Side-chain changes in a minibinder against a Chitinophagaceae YdeI/OmpD-associated protein

The starting design is a helical minibinder of 73 residues that lies across both the strands and the helices of its target, a bacteriocin-protection protein of the YdeI or OmpD-associated family from Chitinophagaceae. Every structure and binding outcome described here comes from computation, not experiment.

Target sequence, possibly a single domain: MIAFSALIDKFGQMGEKTGWTYVLVPQEIAQQIKPDTRKSFRVKGKLNSVTINSVALMPMGGGDFILVLNANMRKQLKQPVGSTISLQLEEDTRPLTLPEDLLECLEDEPLAKANFFALPPSHRQYYGRWIEETKTETTRTKRIAQTITALAKNQDYGAMIRENKKQA

Starting design: MSFEELVEEMLKELRKAKSMKEAFKVSNKYVKKMMKEFGEDERYYDIAFDMMIEEVPFTDEEFLEGIEESENQ

Backbone model:
């Protein structure tokens, strides 16, 4: 795990005010975390006291990387642009995993399961992220149910028409 | 083009999106550009998703409709 300090900076240096912020990971620090890398890679660790997992470091050009701060990180950090924060990072080599409770629910819904795993990787990640961003178990459970319902009905137009005829 | 410049362009387009279908298309477009420029990594979809949900207000129904419609290309 590599420890260093960095300044919180903002996107929109060309006069745009985006509200988005990042911290710079200098080339020499990134090389200590993952030697000989020029492509994005994932990290885990801490930003001050905030634990992070599976966060991508993105190349900025010239060998430097950036860590983008999303709304959840900004809310937990509570540090303005221009603040210095402490980072403790190491490479996160764990494979991406879908929410375990979604996977358990899919086991009981064969059609939704088949349709979910037939999705492009992007769309599986979008559903997974949508479920993971929730703050309460009630909202999380609702989104899992909505996902399963949508996938159970999302075969094609012909299947939907046949299903409606059976109910009539 | 730098990652910062791609992010700034994506945010401008997201703010103009009039539906979740458009928002997903913008996100996928810029993720493809990031992957071409900086290498394959599915975490670009996570960054694009975080920006999309923060920048484009939507209901659960709008999310589901948009993601289903974007599956067609």
């Amino acid at each position: 795990m590599i420890a260093f300090s960095a300044l919180i900076d903002k996107f929109g240096q060309m006069g745009e005010k985006t509200g988005w912020t990042y911290v710079l990971v200098p080339q020499e620090i990134a090389q200590q975390i993952k030697p000989d890398t020029r492509k994005s890679f994932r990290v885990k660790g801490k930003l001050n006291s905030v634990t992070i997992n599976s966060v991508a470091l993105m190349p900025m050009g010239g060998g430097d990387f950036i860590l983008v701060l999303n709304a959840n990180m900004r809310k937990q950090l509570k540090q303005p642009v221009g603040s210095t924060i402490s980072l403790q990072l190491e490479e996160d080599t764990r494979p991406l995993t879908l929410p375990e409770d979604l996977l358990e629910c899919l086991e009981d819904e064969p059609l939704a399961k088949a349709n979910f795993f037939a999705l492009p990787p992007s769309h599986r990640q979008y559903y997974g992220r949508w479920i993971e961003e929730t703050k309460t178990e009630t909202t999380r459970t609702k989104r899992i149910a909505q996902t399963i319902t949508a996938l159970a009905k999302n075969q094609d137009y012909g299947a939907m028409i046949r299903e409606n005829k059976k109910q009539a | 083009m730098s990652f910062e410049e791609l992010v700034e362009e994506m945010l401008k387009e997201l703010r103009k999106a009039k539906s979740m279908k458009e928002a997903f298309k913008v996100s996928n477009k810029y993720v493809k550009k990031m992957m071409k420029e900086f290498g394959e990594d599915e975490r670009y979809y996570d960054i694009a998703f975080d920006m999309m949900i923060e920048e484009v207000p939507f209901t659960d129904e709008e999310f589901l409709e948009g993601i289903e419609e974007s599956e067609n290309q």

The binder's first helix rests on target Phe11, Trp20 and Met58. Its third helix runs from target Ser40 and Arg42 to Trp20 and Arg74, and also meets Tyr126 and Arg129. Its fourth helix lies along target His123, Tyr127 and Trp130. Each candidate is built on the best design so far, called the parent, and compared with it.

Under Asp41His, the interface is predicted to become much weaker. In the parent, this binder loop residue touches target Ser40 and hydrogen bonds to it. The candidate cannot be placed reliably on the target, so there are no new contacts to explain the loss, and the starting design remains the parent.

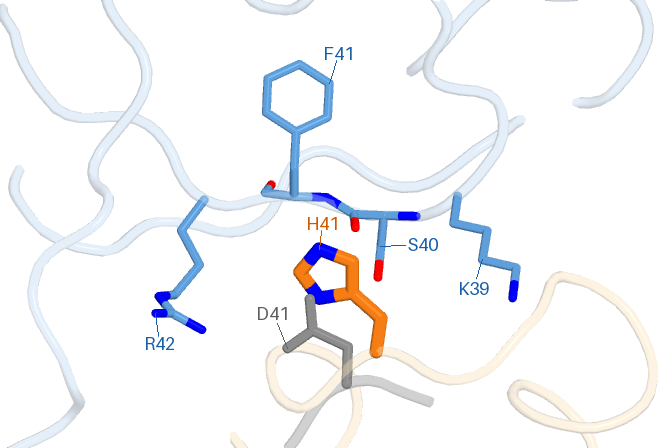
Asp41His, overlaid on the parent's pose near target Lys39, Ser40 and Arg42, with the old side chain gray, the new one orange and target residues blue. Only one of the repeated predictions is pictured each time, with dashes for its possible hydrogen bonds; some don't hold up in repeat predictions, and the text doesn't count them.

The candidate combining Arg43His and Ser70Asp performs far worse than the parent in prediction. Binder Arg43 lies against target Arg42, Ser54, Ala56 and Leu96 and hydrogen bonds to the Ser54 backbone, while binder Ser70 hydrogen bonds to target His123. No dependable pose emerges, and the effects of the two changes cannot be separated. Both are dropped.

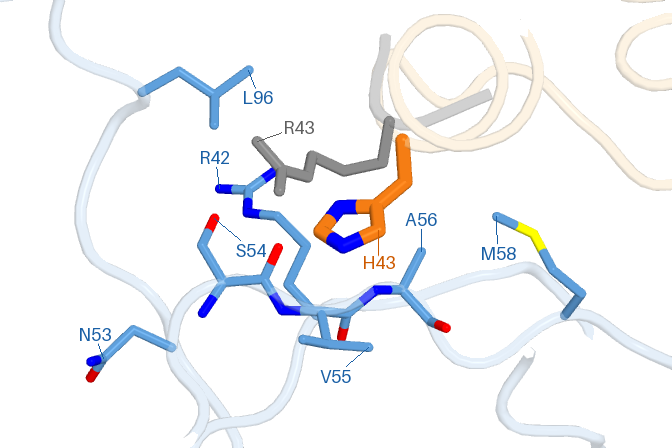
Arg43His, overlaid on the parent's pose beside target Arg42, Ser54, Ala56 and Leu96.

With the parent as the baseline, Glu68Lys leaves predicted affinity about level. On the binder's fourth helix, the glutamate only grazes target Tyr127, Ala150 and Asn154, and the lysine is similarly distant from Ala150, Lys153 and Asn154. The position seems too peripheral here for a charge reversal to matter, and the parent stands.

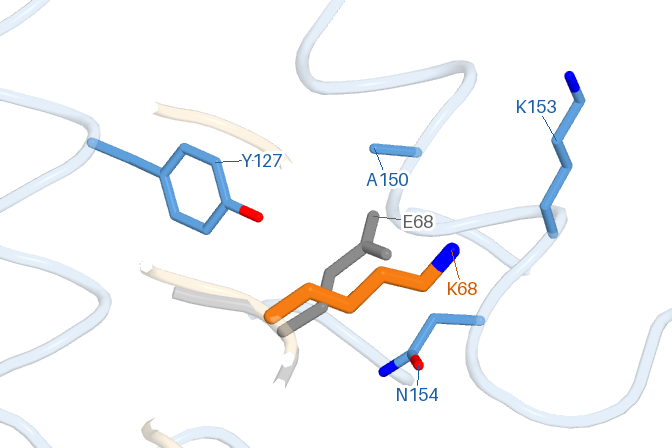
Glu68Lys near target Tyr127, Ala150, Lys153 and Asn154.

The Glu4Lys candidate gains predicted affinity. On the binder's first helix, glutamate contacts target Phe11, whereas lysine reaches both Phe11 and Tyr22. A long side chain with a positive tip plausibly suits these aromatic rings better than a carboxylate does. Nearby, binder Glu8 settles against target Phe11, although binder Leu11 and Lys12 lose touch with target Thr18 and Glu16. This candidate becomes the parent.

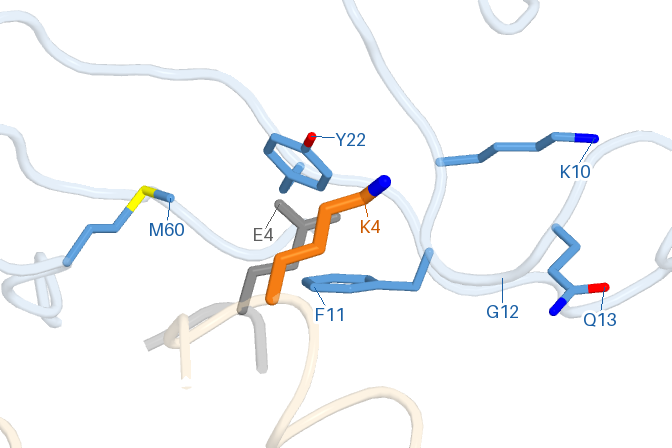
Glu4Lys with target Phe11, Tyr22 and Met60.

Glu68Lys, applied to this new parent, yields a binder of roughly equal predicted affinity. The glutamate has no consistent partner, while the lysine touches target Asn154 and hydrogen bonds to it. An exposed hydrogen bond may gain little over the bonds both groups already make with water. The change is not kept.

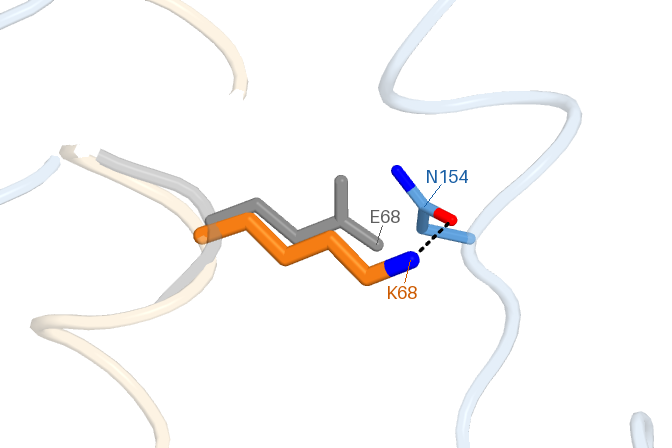
Glu68Lys beside target Asn154.

Under Arg43Leu, the modelled interface becomes stronger. The arginine, near the start of the binder's third helix, contacts target Ser40, Arg42 and Met58, which puts its positive charge close to that of Arg42. Leucine fits against target Ser40, Phe41, Arg42 and Ala56. The gain probably comes from replacing that repulsion with compact nonpolar packing. Leu43 is carried forward.

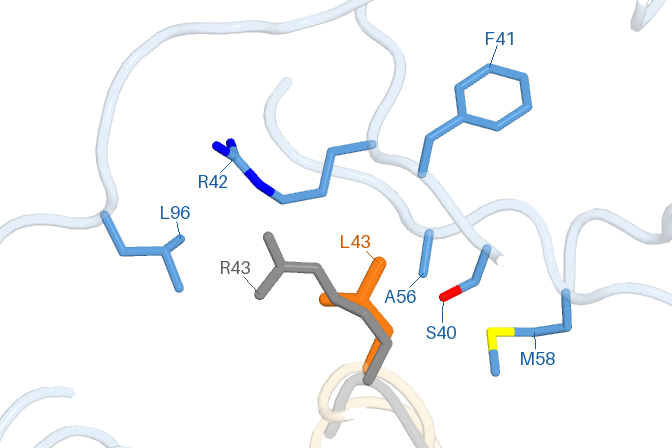
Arg43Leu among target Ser40, Phe41, Arg42 and Ala56.

The Ile53Val candidate is predicted to bind less well than the parent. Both side chains, on the binder's third helix, merely brush target Glu133, so the contacts do not explain the result. Valine's smaller size might affect the binder's own packing. Ile53 stays.

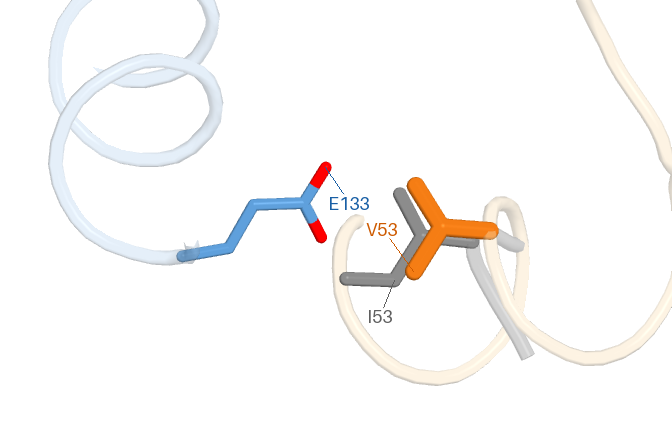
Ile53Val near target Glu133.

Relative to the parent, Glu54Pro lowers predicted affinity. Binder Glu54 lies against target Trp20 and Ala71, hydrogen bonds to the Ala71 backbone and forms a salt bridge with Arg74. Proline retains only a glancing contact with Trp20. The lost polar interactions are a likely cause, and proline, which lacks a backbone amide hydrogen, may also distort the third helix. The change is discarded.

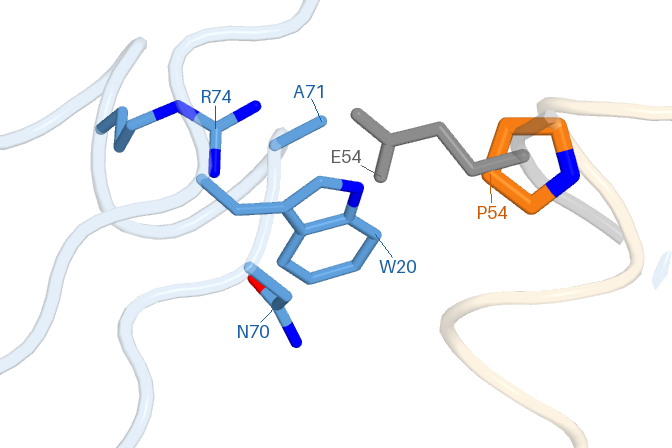
Glu54Pro with target Trp20, Ala71 and Arg74.

The candidate that adds Asp41His to the current parent gains predicted affinity. Histidine gives up one hydrogen bond to target Ser40, keeps the one to its backbone and extends the packing to Lys39. Elsewhere, binder Phe38 meets target Pro59 and binder Asp50 hydrogen bonds to target Asn70, while binder Asp46 loses its salt bridge to target Arg129. The same change was strongly unfavorable in the starting design, so its value appears to depend on context, perhaps on having leucine instead of arginine at nearby binder position 43. His41 joins Lys4 and Leu43 in the parent.

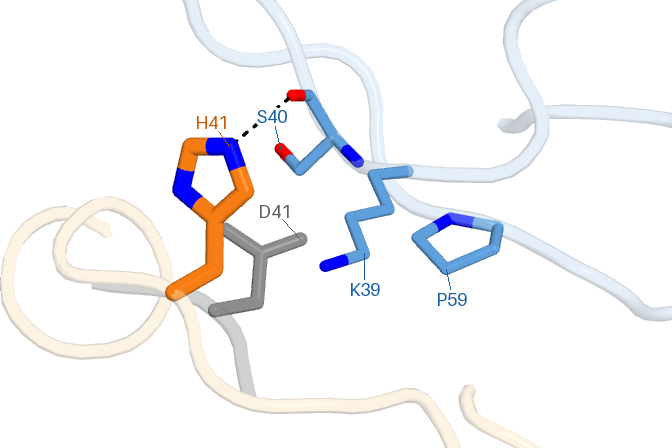
Asp41His with target Lys39, Ser40 and Pro59.

Phe24Gln and His41Trp, applied together, yield a far looser binder in the model. Phe24, on the binder's second helix, normally rests on target Tyr126, and binder His41 on target Lys39 and Ser40. The candidate has no trustworthy pose. Losing an aromatic contact or crowding the loop could each be responsible, and neither change is kept.

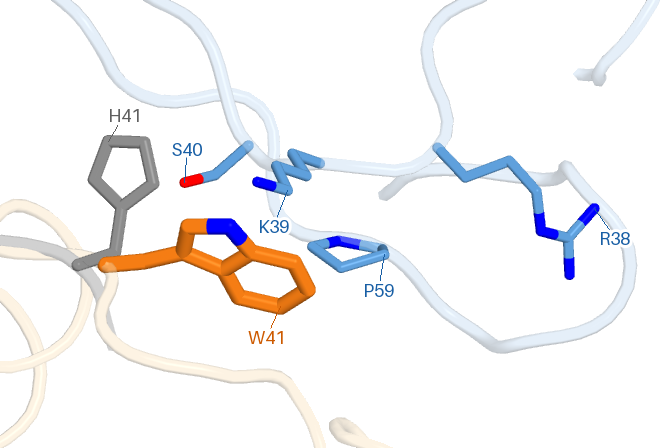
His41Trp near target Arg38, Lys39, Ser40 and Pro59.

Under Ile67Leu and Glu71Gln, the predicted interface is neither clearly stronger nor weaker. On the binder's fourth helix, leucine keeps isoleucine's contacts with target Tyr126 and Tyr127 and adds His123. Glutamine still touches target Leu119 but loses glutamate's contact with His123 and its hydrogen bond to Tyr127. The changes may offset each other or may each matter little. The parent is retained.

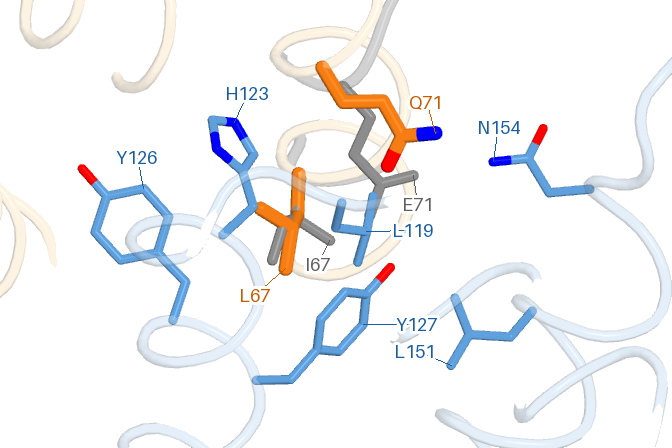
Ile67Leu and Glu71Gln with target Leu119, His123, Tyr126 and Tyr127.

The Phe63Leu candidate performs far worse than the parent in prediction. The phenylalanine, on the binder's fourth helix, sits against target Trp130, whereas leucine makes no lasting contact with the target. Although leucine is also hydrophobic, it apparently lacks the reach and flat face needed to engage the tryptophan. Phe63 stays.

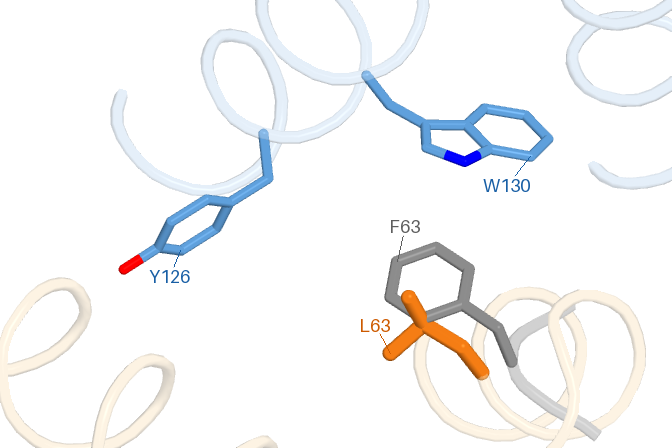
Phe63Leu beside target Tyr126 and Trp130.

Measured against the His41 parent in the model, Glu54Pro sharply lowers affinity. Proline contacts target Trp20 but again forfeits the hydrogen bond to the Ala71 backbone and the salt bridge to Arg74. Binder Leu11 and Arg15 also lose their hold on target Thr18, suggesting that the disturbance spreads to the first helix. Glu54 is retained.

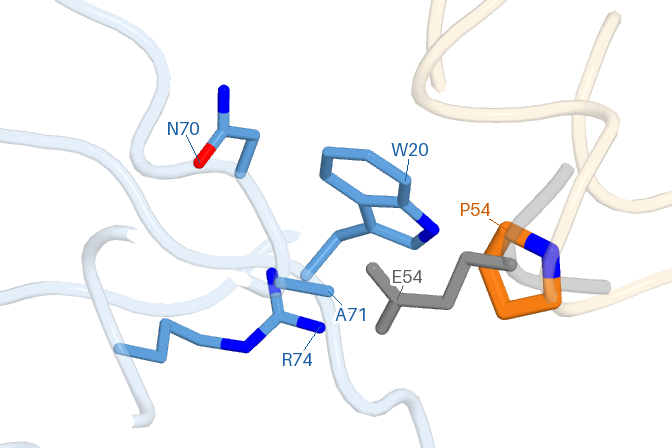
Glu54Pro near target Trp20, Asn70, Ala71 and Arg74.

The candidate with His41Asp and Tyr45Phe loses predicted affinity. Aspartate restores the extra hydrogen bond to target Ser40 but gives up the Lys39 contact. On the binder's third helix, phenylalanine touches target Ser122 and Tyr126 just as tyrosine does. Reversing the earlier gain at position 41 could account for the loss, though a cost from the missing hydroxyl cannot be excluded. Both changes are dropped.

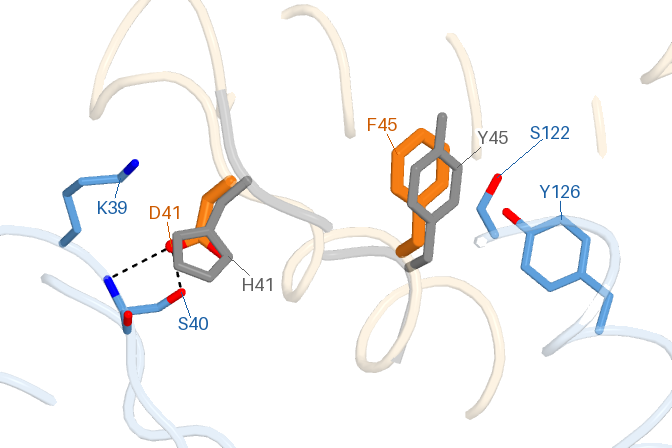
His41Asp and Tyr45Phe with target Lys39, Ser40, Ser122 and Tyr126.

Ile47Leu and Glu68Lys, applied together, yield a binder predicted to be tighter. On the binder's third helix, leucine contacts the same target residues as isoleucine, Met58 and Val68. Binder Lys68 rests on target Asn154, where glutamate only skimmed Tyr127 and Ala150. Glu68Lys alone was neutral in earlier parents, which hints at a better fit for leucine, but Ile47Leu is not tested alone and the gain belongs to the pair. Both are carried forward.

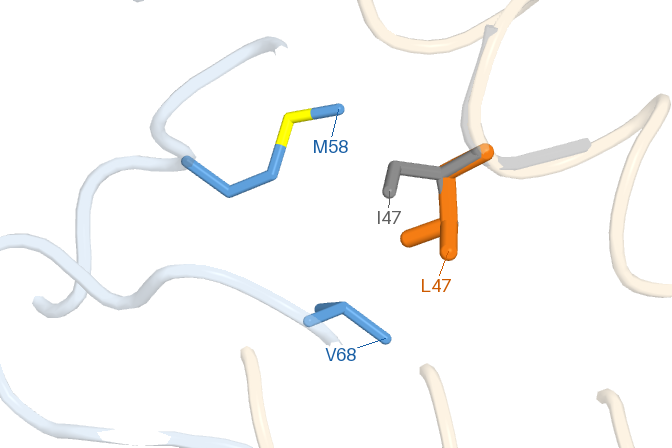
Ile47Leu against target Met58 and Val68.

Under Phe24Tyr and Glu54Pro, the interface is expected to become much weaker. The changes affect the binder's contact with target Tyr126 and its links to target Trp20, Ala71 and Arg74, and no reliable pose is found. Proline at position 54 is already unfavorable alone, so little can be inferred about tyrosine at position 24. The parent is unchanged.

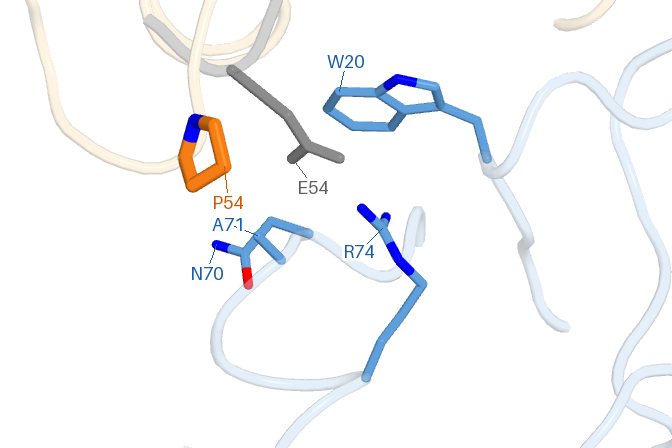
Glu54Pro, overlaid on the parent's pose beside target Trp20, Ala71 and Arg74.

The Tyr45Trp candidate falls below the parent in predicted affinity. Tryptophan touches the same target residues as tyrosine, Ser122 and Tyr126, but binder His41 loses target Lys39 and binder Lys68 loses target Asn154. The larger ring may shift the binder slightly. The salt bridge from binder Asp46 to target Arg129 returns without offsetting the loss, and Tyr45 stays.

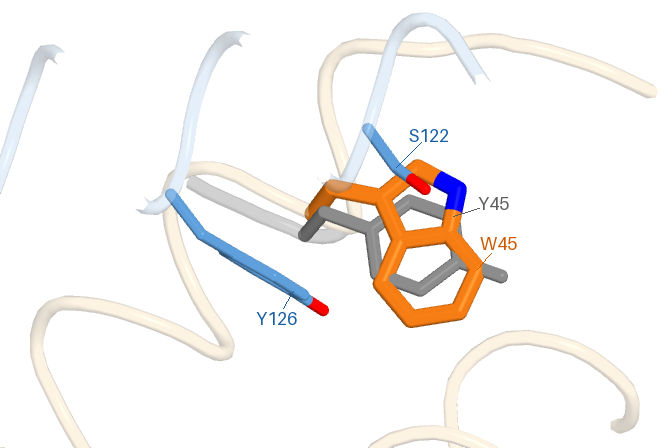
Tyr45Trp against target Ser122 and Tyr126.

The best design overall carries Glu4Lys, Asp41His, Arg43Leu, Ile47Leu and Glu68Lys. It is predicted to bind far better than the starting design, with a confidently modelled interface.

Final design: MSFKELVEEMLKELRKAKSMKEAFKVSNKYVKKMMKEFGEHELYYDLAFDMMIEEVPFTDEEFLEGIKESENQ

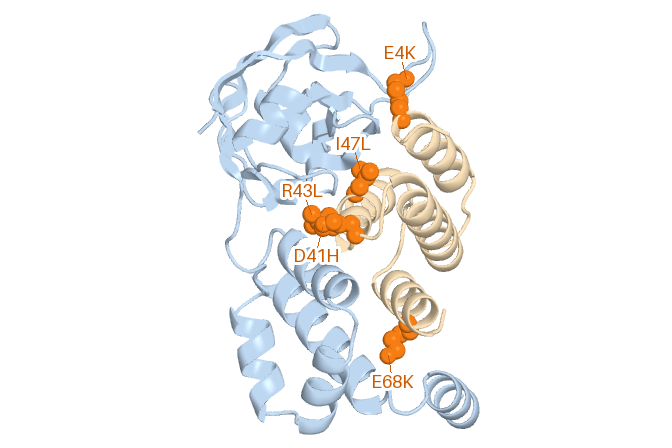
The final complex, with the target pale blue, the binder pale orange and side chains that differ from the start shown as orange spheres.

On the target's strands and nearby loops, the predictions favor lysine at binder position 4, beside target Phe11 and Tyr22, and a compact nonpolar leucine at position 43, beside target Arg42 and Ala56. With those in place, they favor histidine at position 41 against target Lys39 and Ser40. Leucine at position 47, against target Met58 and Val68, is favored together with lysine at position 68, near target Asn154.

On the target's helices, the predictions favor phenylalanine at binder position 63 against target Trp130, tyrosine at position 45 against target Tyr126, and glutamate at position 54 to engage target Arg74 and the Ala71 backbone. The final model also sets binder Phe24 and Phe49 on target Tyr126, and pairs binder Asp50 with target Arg129 and binder Asp60 with target Lys142 and Arg143, although no candidate isolates their contributions.

The predictions argue against a positive charge facing target Arg42, proline at binder position 54, valine at 53, leucine at 63 and tryptophan at 45. They also suggest that an added hydrogen bond or salt bridge need not improve binding, and that a change should be judged in the design that will carry it.